User: What chemical problem does this site on an ester cyclase from Terrabacteria pose for a nanobody?

Reply: Its strands present many aliphatic and aromatic side chains, next to a loop with backbone groups available for hydrogen bonding. A binder has to fit the greasy surface without stranding polar groups. All structures and binding effects here are computed, not measured.

User: These are the sequences, numbered sequentially rather than by an antibody scheme.

Target: MAQQLAAFDPFHLKVEEMIGEGDRVTVRLTMSGVNSGSHPRMPEPTHRSFTVEAIFILTLREGKISEMRAVSDRLGLFLQLGWDWPEVD

Starting nanobody: QVQLQESGGGLVQPGGSLRLSCAASGTILPVLGMGWYRQAPGKERELVASILPFGYINYAESVEGRFTISRDNVKNTLYLQMNSLKPEDTAMYYCRDYVSDSWGQGTQVTVSS

Backbone model:
Amino acid sequence: MAQQLAAFDPFHLKVEEMIGEGDRVTVRLTMSGVNSGSHPRMPEPTHRSFTVEAIFILTLREGKISEMRAVSDRLGLFLQLGWDWPEVD
Amino acid sequence: QVQLQESGGGLVQPGGSLRLSCAASGTILPVLGMGWYRQAPGKERELVASILPFGYINYAESVEGRFTISRDNVKNTLYLQMNSLKPEDTAMYYCRDYVSDSWGQGTQVTVSS
Repeated sequence: MAQQLAAFDPFHLKVEEMIGEGDRVTVRLTMSGVNSGSHPRMPEPTHRSFTVEAIFILTLREGKISEMRAVSDRLGLFLQLGWDWPEVD
Repeated sequence: QVQLQESGGGLVQPGGSLRLSCAASGTILPVLGMGWYRQAPGKERELVASILPFGYINYAESVEGRFTISRDNVKNTLYLQMNSLKPEDTAMYYCRDYVSDSWGQGTQVTVSS
């Protein structure tokens, strides 16, 4: 499997909020970092920083994660880093 | 609060292998992002490998192809399989939880002939 070099270093997470209901926990977080290393989509690092949000929904069974669903601001990530948007054709 | 406990370090000959473990307890949130860092005497702590949100895995160029990071979500444990070890890999290795920005106490890896 192709490995990604340290494309995002430094890298930080910040939990902005957590909302629990029943057996699920929703976590909204901010991801931030710098494109300092090679990535398959951008072999030449741009050295730009980013700050984007993501939301995770974790389903718990007996205190363990049984399911994880998430969305993130991928367009915002690409725009901030100066990466080209993926071509579909 | 999260507690991180590293283990698996030791003394090994060049070309050898070690497997580091980092057991996380106190919360399940480390599943959202964890990494391994190392610090040799007189140097800054540097990233070795990380598992970021959405399953992205990153490696420092100096360890690419030799080290493998992985995570067991059931055991809430992060691993680093280190193969083809070199003297320059000698360092204190630390586990980091990105959510809490917490660090473990470290485990020493020494590679010498």

What happens with I28V in CDR1, together with I57V and Y59I in CDR2?

Reply: Predicted affinity rises, and this mutant becomes the baseline. Val28 keeps the target's Ile65 but loses Leu60, while Val57, like the isoleucine before it, only grazes target Gln4. Ile59 gives up the tyrosine's packing on target Gln3 but retains the backbone hydrogen bonds to Gln4 and Ala6. The binder's Leu47 also gains target Ala6. These contacts don't clearly explain the gain, and no single mutation can be credited.

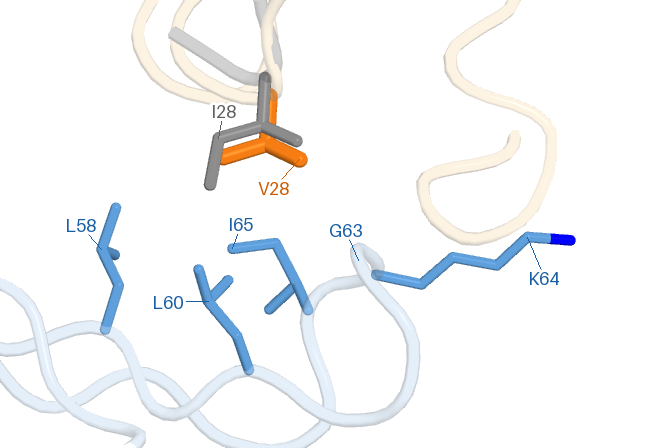
The I28V site, with the old side chain in gray, the new one in orange, and target residues including Leu60 and Ile65 in blue. Dashes in these pictures mark polar contacts in a single prediction; the text follows the consensus of the predictions, so the two can differ.

User: What about Y98E, in CDR3?

Reply: It is predicted to diminish binding, so the baseline stands. Tyr98 lies against the target's Phe11 and Leu13, whereas glutamate only brushes Leu13. The binder's Leu47 and Leu52 lose contacts too. A carboxylate is probably a poor substitute for a ring on this nonpolar patch.

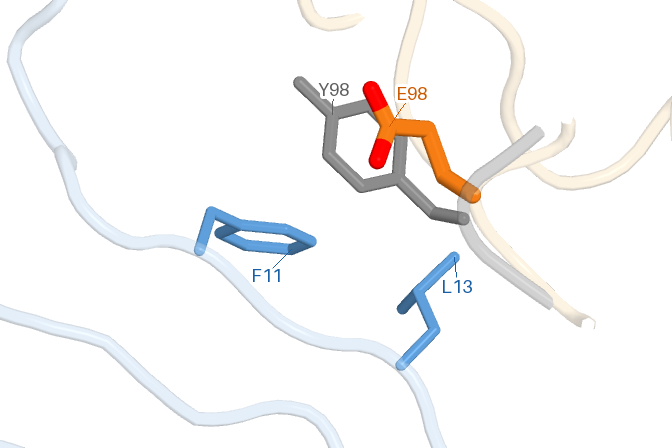
Y98E beside target Phe11 and Leu13.

User: And L32I, in CDR1?

Reply: That is computed to be favorable, and Ile32 joins the baseline. Leucine here touches the target's Phe56; isoleucine keeps that contact and adds the target's Leu29. The two are equal in size, so branching nearer the backbone presumably fits this spot better.

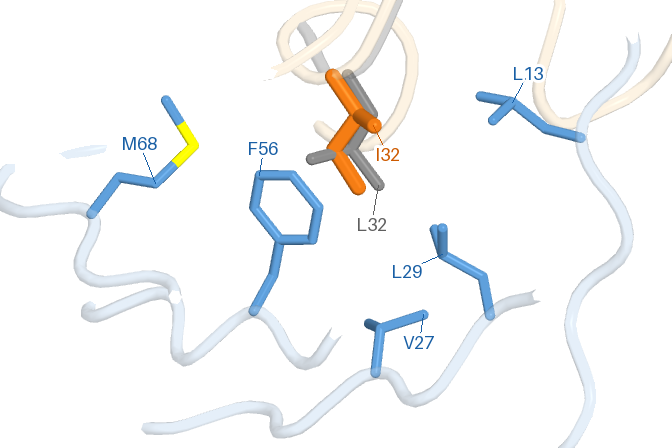
L32I among target Leu13, Val27, Leu29, Phe56 and Met68.

User: How does P53Y fare in CDR2?

Reply: Predicted affinity falls. Pro53 nestles among the target's Phe11, Leu13, Met31 and Phe56. Tyrosine keeps only Phe56 and picks up Met68. Binder residues Val28, Leu52 and Phe54 also shed contacts, despite a new hydrogen bond from Asn58 to target Gln4. The larger ring seems not to fit where proline sits.

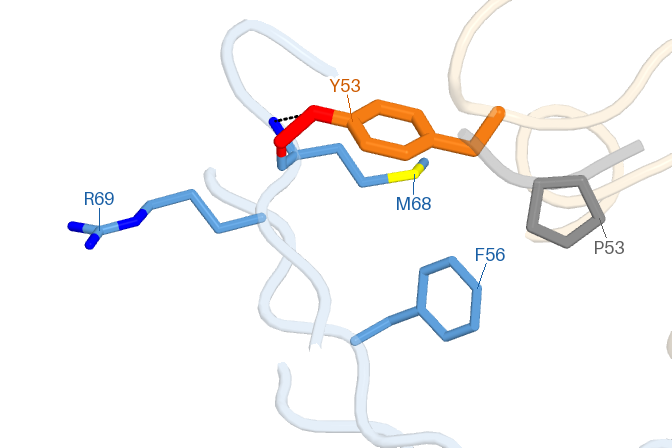
P53Y near target Phe56, Met68 and Arg69, with the old binder laid onto the new pose.

User: What does I32V do?

Reply: It brings a large predicted loss. Valine still meets the target's Phe56 but no longer its Leu29, although the binder's Ile59 gains target Gln3. Valine branches like isoleucine but is a carbon shorter, which suggests that size matters along with shape.

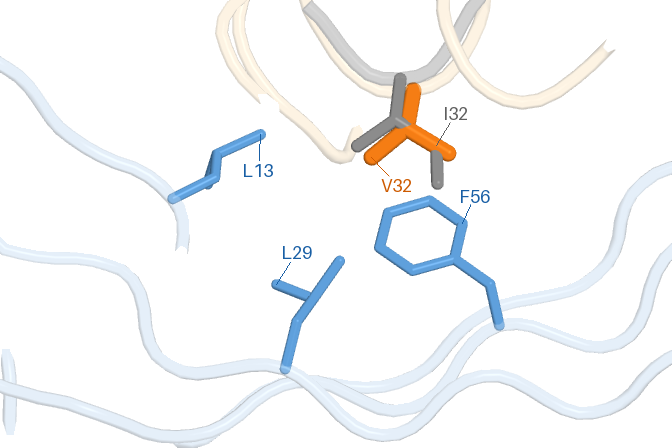
I32V with target Leu13, Leu29 and Phe56.

User: And Y98E again, now that the baseline has Ile32?

Reply: This time it is predicted to destabilize the complex greatly. Glutamate again abandons target Phe11 and hardly reaches Leu13, and the binder's Leu47 loses target Asp9. The contacts don't explain why the penalty is larger here.

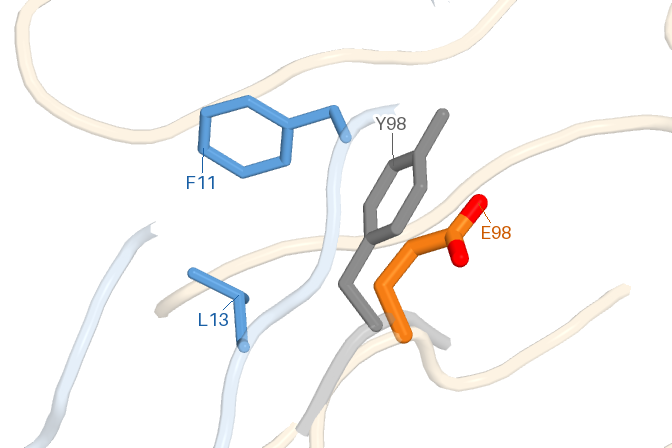
Y98E in the Ile32 background, beside target Phe11 and Leu13.

User: What about lysine in CDR2, with P53K?

Reply: Predicted affinity falls sharply. The mutant has no reliable docked arrangement, so its contacts can't be read. Plausibly, a long, charged chain is ill suited to the hydrophobic cluster that surrounds proline.

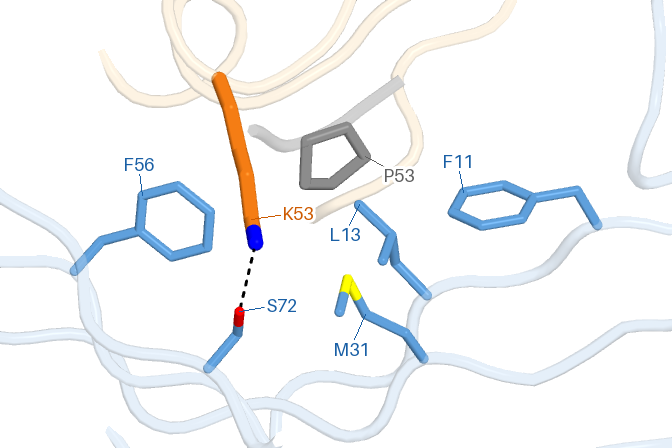
P53K with target Phe11, Leu13, Met31, Phe56 and Ser72.

User: And phenylalanine there, P53F?

Reply: It is computed to be unfavorable. The ring retains target Met31 and Phe56 and adds Ala70, but loses Phe11 and Leu13. The binder's Leu47, Leu52 and Phe54 each give up a contact as well. Since phenylalanine lacks a hydroxyl, that group is unlikely to be tyrosine's whole problem.

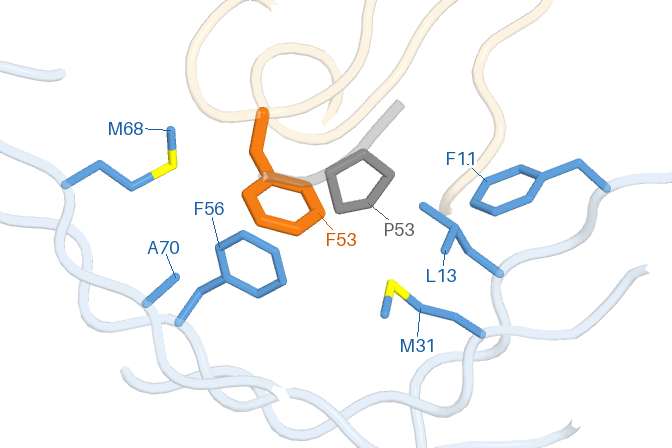
P53F among target Phe11, Leu13, Met31, Phe56, Met68 and Ala70.

User: How does Y98K turn out?

Reply: It is predicted to diminish binding severely, and no dependable pose emerges. With glutamate also disfavored, the target's Phe11 and Leu13 appear to prefer tyrosine's ring to a charge of either sign.

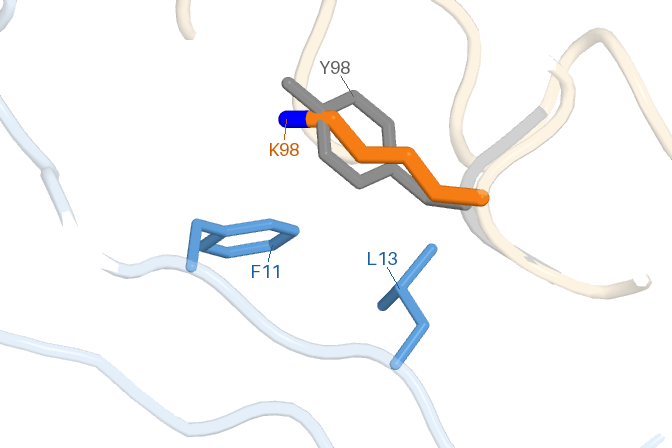
Y98K beside target Phe11 and Leu13.

User: What if N58T in CDR2 is combined with R96S and Y98R in CDR3?

Reply: The result is a large predicted loss, with the binder's placement uncertain. In the baseline, Asn58 rests on target Ala6 and hydrogen-bonds to the backbone of Ala7 and Phe8, Arg96 skims target Phe11 and His12, and Tyr98 covers Phe11 and Leu13. All three change at once, so this mutant can't apportion the blame.

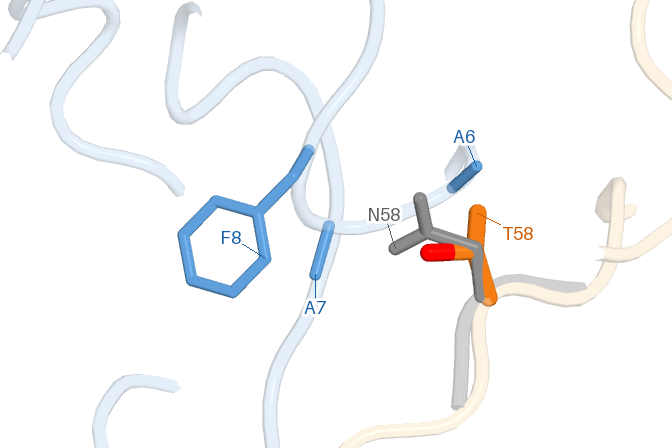
N58T near target Ala6, Ala7 and Phe8, with the mutant laid onto the earlier design's pose.

User: What is the effect of I32P?

Reply: It is computed to be highly unfavorable. Proline trades the target's Leu29 and Phe56 for Met68. The binder's Val28 and Val31 both lose target Ile65, which Pro30 takes over, and Val28 also loses Leu60, a contact it makes in the current baseline. Proline's constrained backbone may reshape CDR1.

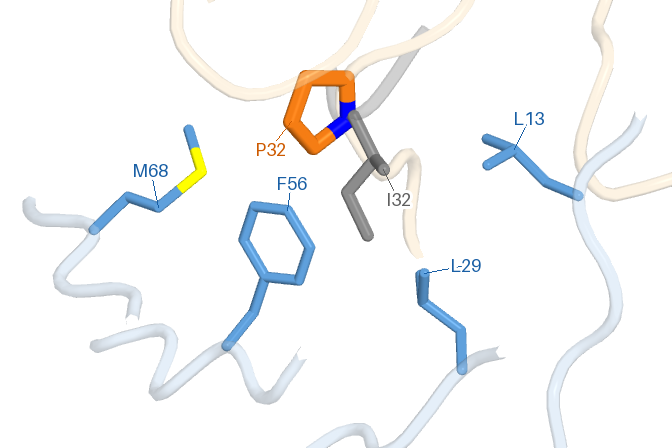
I32P with target Leu13, Leu29, Phe56 and Met68.

User: And L52V, in CDR2?

Reply: Predicted affinity drops. Leu52 spans the target's Phe8 and Phe11, while valine reaches only Phe11. The binder's Tyr56 also loses Phe8, and its Phe54 loses target Phe56. Leucine's length probably helps seat the loop across both rings.

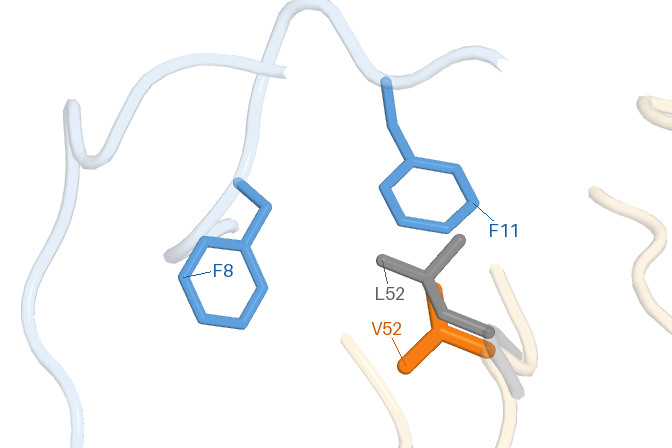
L52V beside target Phe8 and Phe11.

User: How about P53M?

Reply: It is predicted to destabilize the complex substantially. Methionine touches target Phe56 and Met68 but misses Phe11, Leu13 and Met31. The binder's Leu52 and Tyr56 leave target Phe8, and Asn58 loses its hydrogen bond to Ala7. Even a flexible hydrophobic chain doesn't stand in for proline, whose compactness and rigidity may both count.

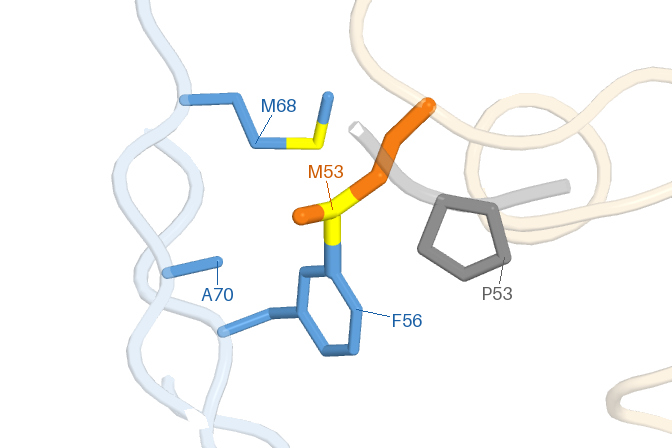
P53M near target Phe56, Met68 and Ala70, with the old binder laid onto the new pose.

User: What do L52V, F54L and I59F do together in CDR2?

Reply: Predicted affinity falls steeply, and the mutant can't be placed with confidence. In the baseline, Phe54 lies across the target's Met31, Ala54, Phe56, Ala70, Val71 and Ser72, an area leucine might struggle to cover, while Ile59 only lightly meets target Gln4, Leu5 and Ala6. L52V is already a predicted loss alone; the other two mutations aren't isolated.

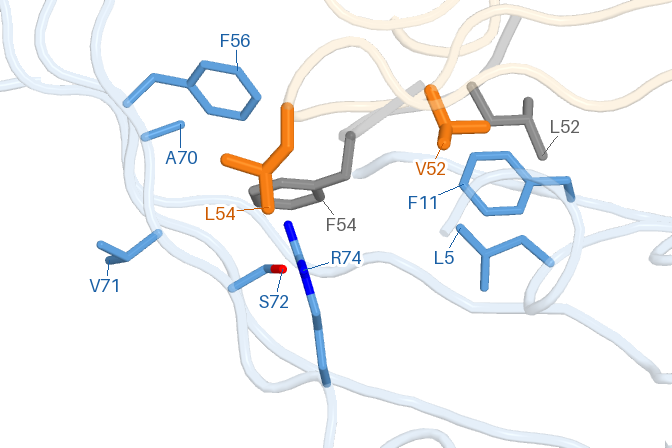
F54L and L52V with target residues including Phe11, Phe56, Ala70, Val71 and Ser72.

User: And Y56H, in the same loop?

Reply: Predicted binding is essentially unchanged, and the baseline keeps Tyr56. Tyrosine leans on the target's Phe8 and His39, whereas histidine packs against Gln4 and hydrogen-bonds to it. The new polar contact may offset the lost aromatic ones.

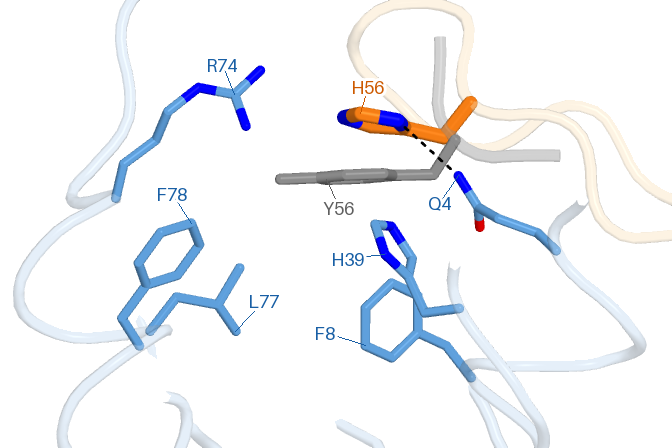
Y56H with target residues including Gln4, Phe8 and His39.

User: What does Y98R do by itself?

Reply: It gives a large predicted loss, again without a trustworthy pose. Arginine's flat but charged tip apparently can't replace tyrosine on target Phe11 and Leu13. This mutation could suffice to explain the earlier triple mutant containing it, leaving N58T and R96S unresolved.

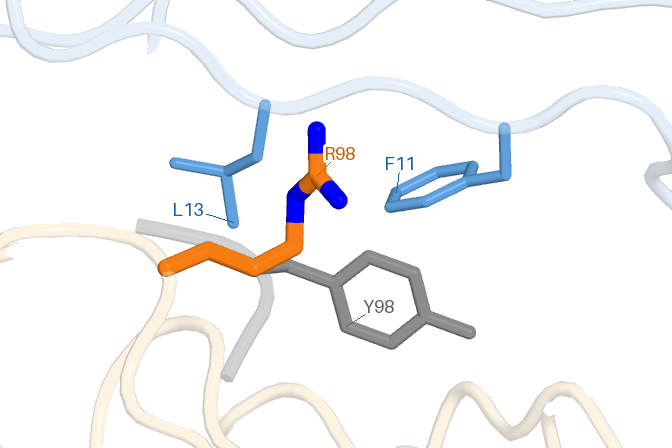
Y98R beside target Phe11 and Leu13.

User: What about I32T?

Reply: It is predicted to diminish binding greatly. Threonine loses the target's Leu29 and Phe56 and only grazes Leu13. CDR1 contacts shift: Val28 and Val31 release target Ile65, Pro30 picks it up, and Val31 gains Phe56. Being both shorter and more polar than isoleucine, threonine likely fills this spot poorly.

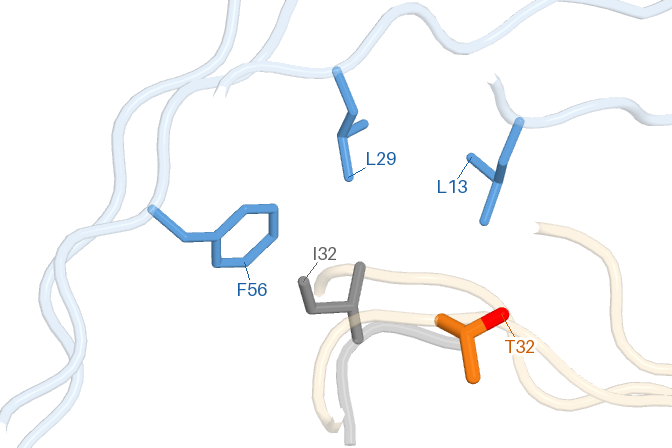
I32T with target Leu13, Leu29 and Phe56.

User: And N58Q, in CDR2?

Reply: It is predicted to boost binding greatly, and becomes the baseline. Glutamine keeps asparagine's packing on target Ala6 and its hydrogen bonds to the backbone of Ala7 and Phe8. The gains lie elsewhere: the binder's Tyr56 hydrogen-bonds to the backbone of target Leu5, Ile59 packs against target Gln3, and the backbone of framework Phe67 hydrogen-bonds to Gln3. The extra methylene may let the target's N-terminal loop settle more closely against the binder.

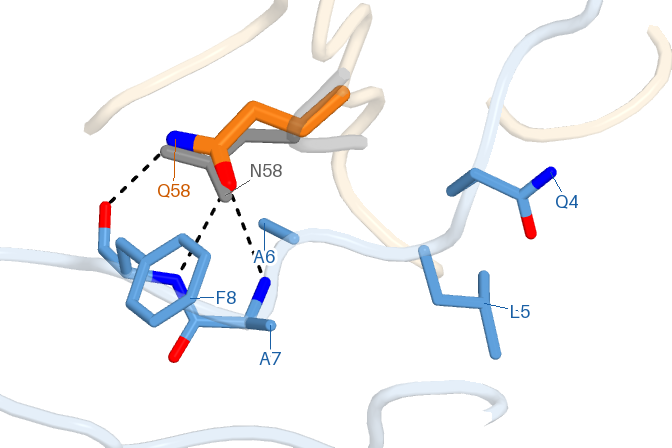
N58Q alongside target Gln4, Leu5, Ala6, Ala7 and Phe8.

User: Which design comes out best overall?

Reply: The one carrying I28V, L32I, I57V, N58Q and Y59I. It has a large predicted gain over the start and a confidently modelled interface.

Final nanobody: QVQLQESGGGLVQPGGSLRLSCAASGTVLPVIGMGWYRQAPGKERELVASILPFGYVQIAESVEGRFTISRDNVKNTLYLQMNSLKPEDTAMYYCRDYVSDSWGQGTQVTVSS

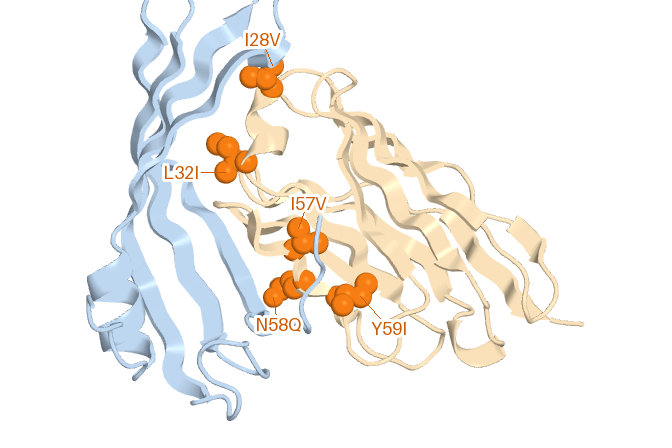
The final complex, with the target in pale blue, the binder in pale orange, and side chains that differ from the start as orange spheres.

User: So what does this target want from a binder?

Reply: The predictions favor closely fitted hydrophobic side chains on the strands: isoleucine at binder position 32 against target Leu29 and Phe56, proline at 53 among Phe11, Leu13, Met31 and Phe56, and tyrosine at 98 over Phe11 and Leu13. Leucine at 52 bridges target Phe8 and Phe11. The binder's Phe54 makes broad contact, though it is never changed alone.

Along the target's N-terminal loop, they favor glutamine at binder position 58, with the backbone of Val57 and Ile59 hydrogen-bonding beside it. Position 56 accepts tyrosine or histidine.

They disfavor charge at 98, bulkier or charged replacements for Pro53, shortening Leu52, and valine, threonine or proline at 32.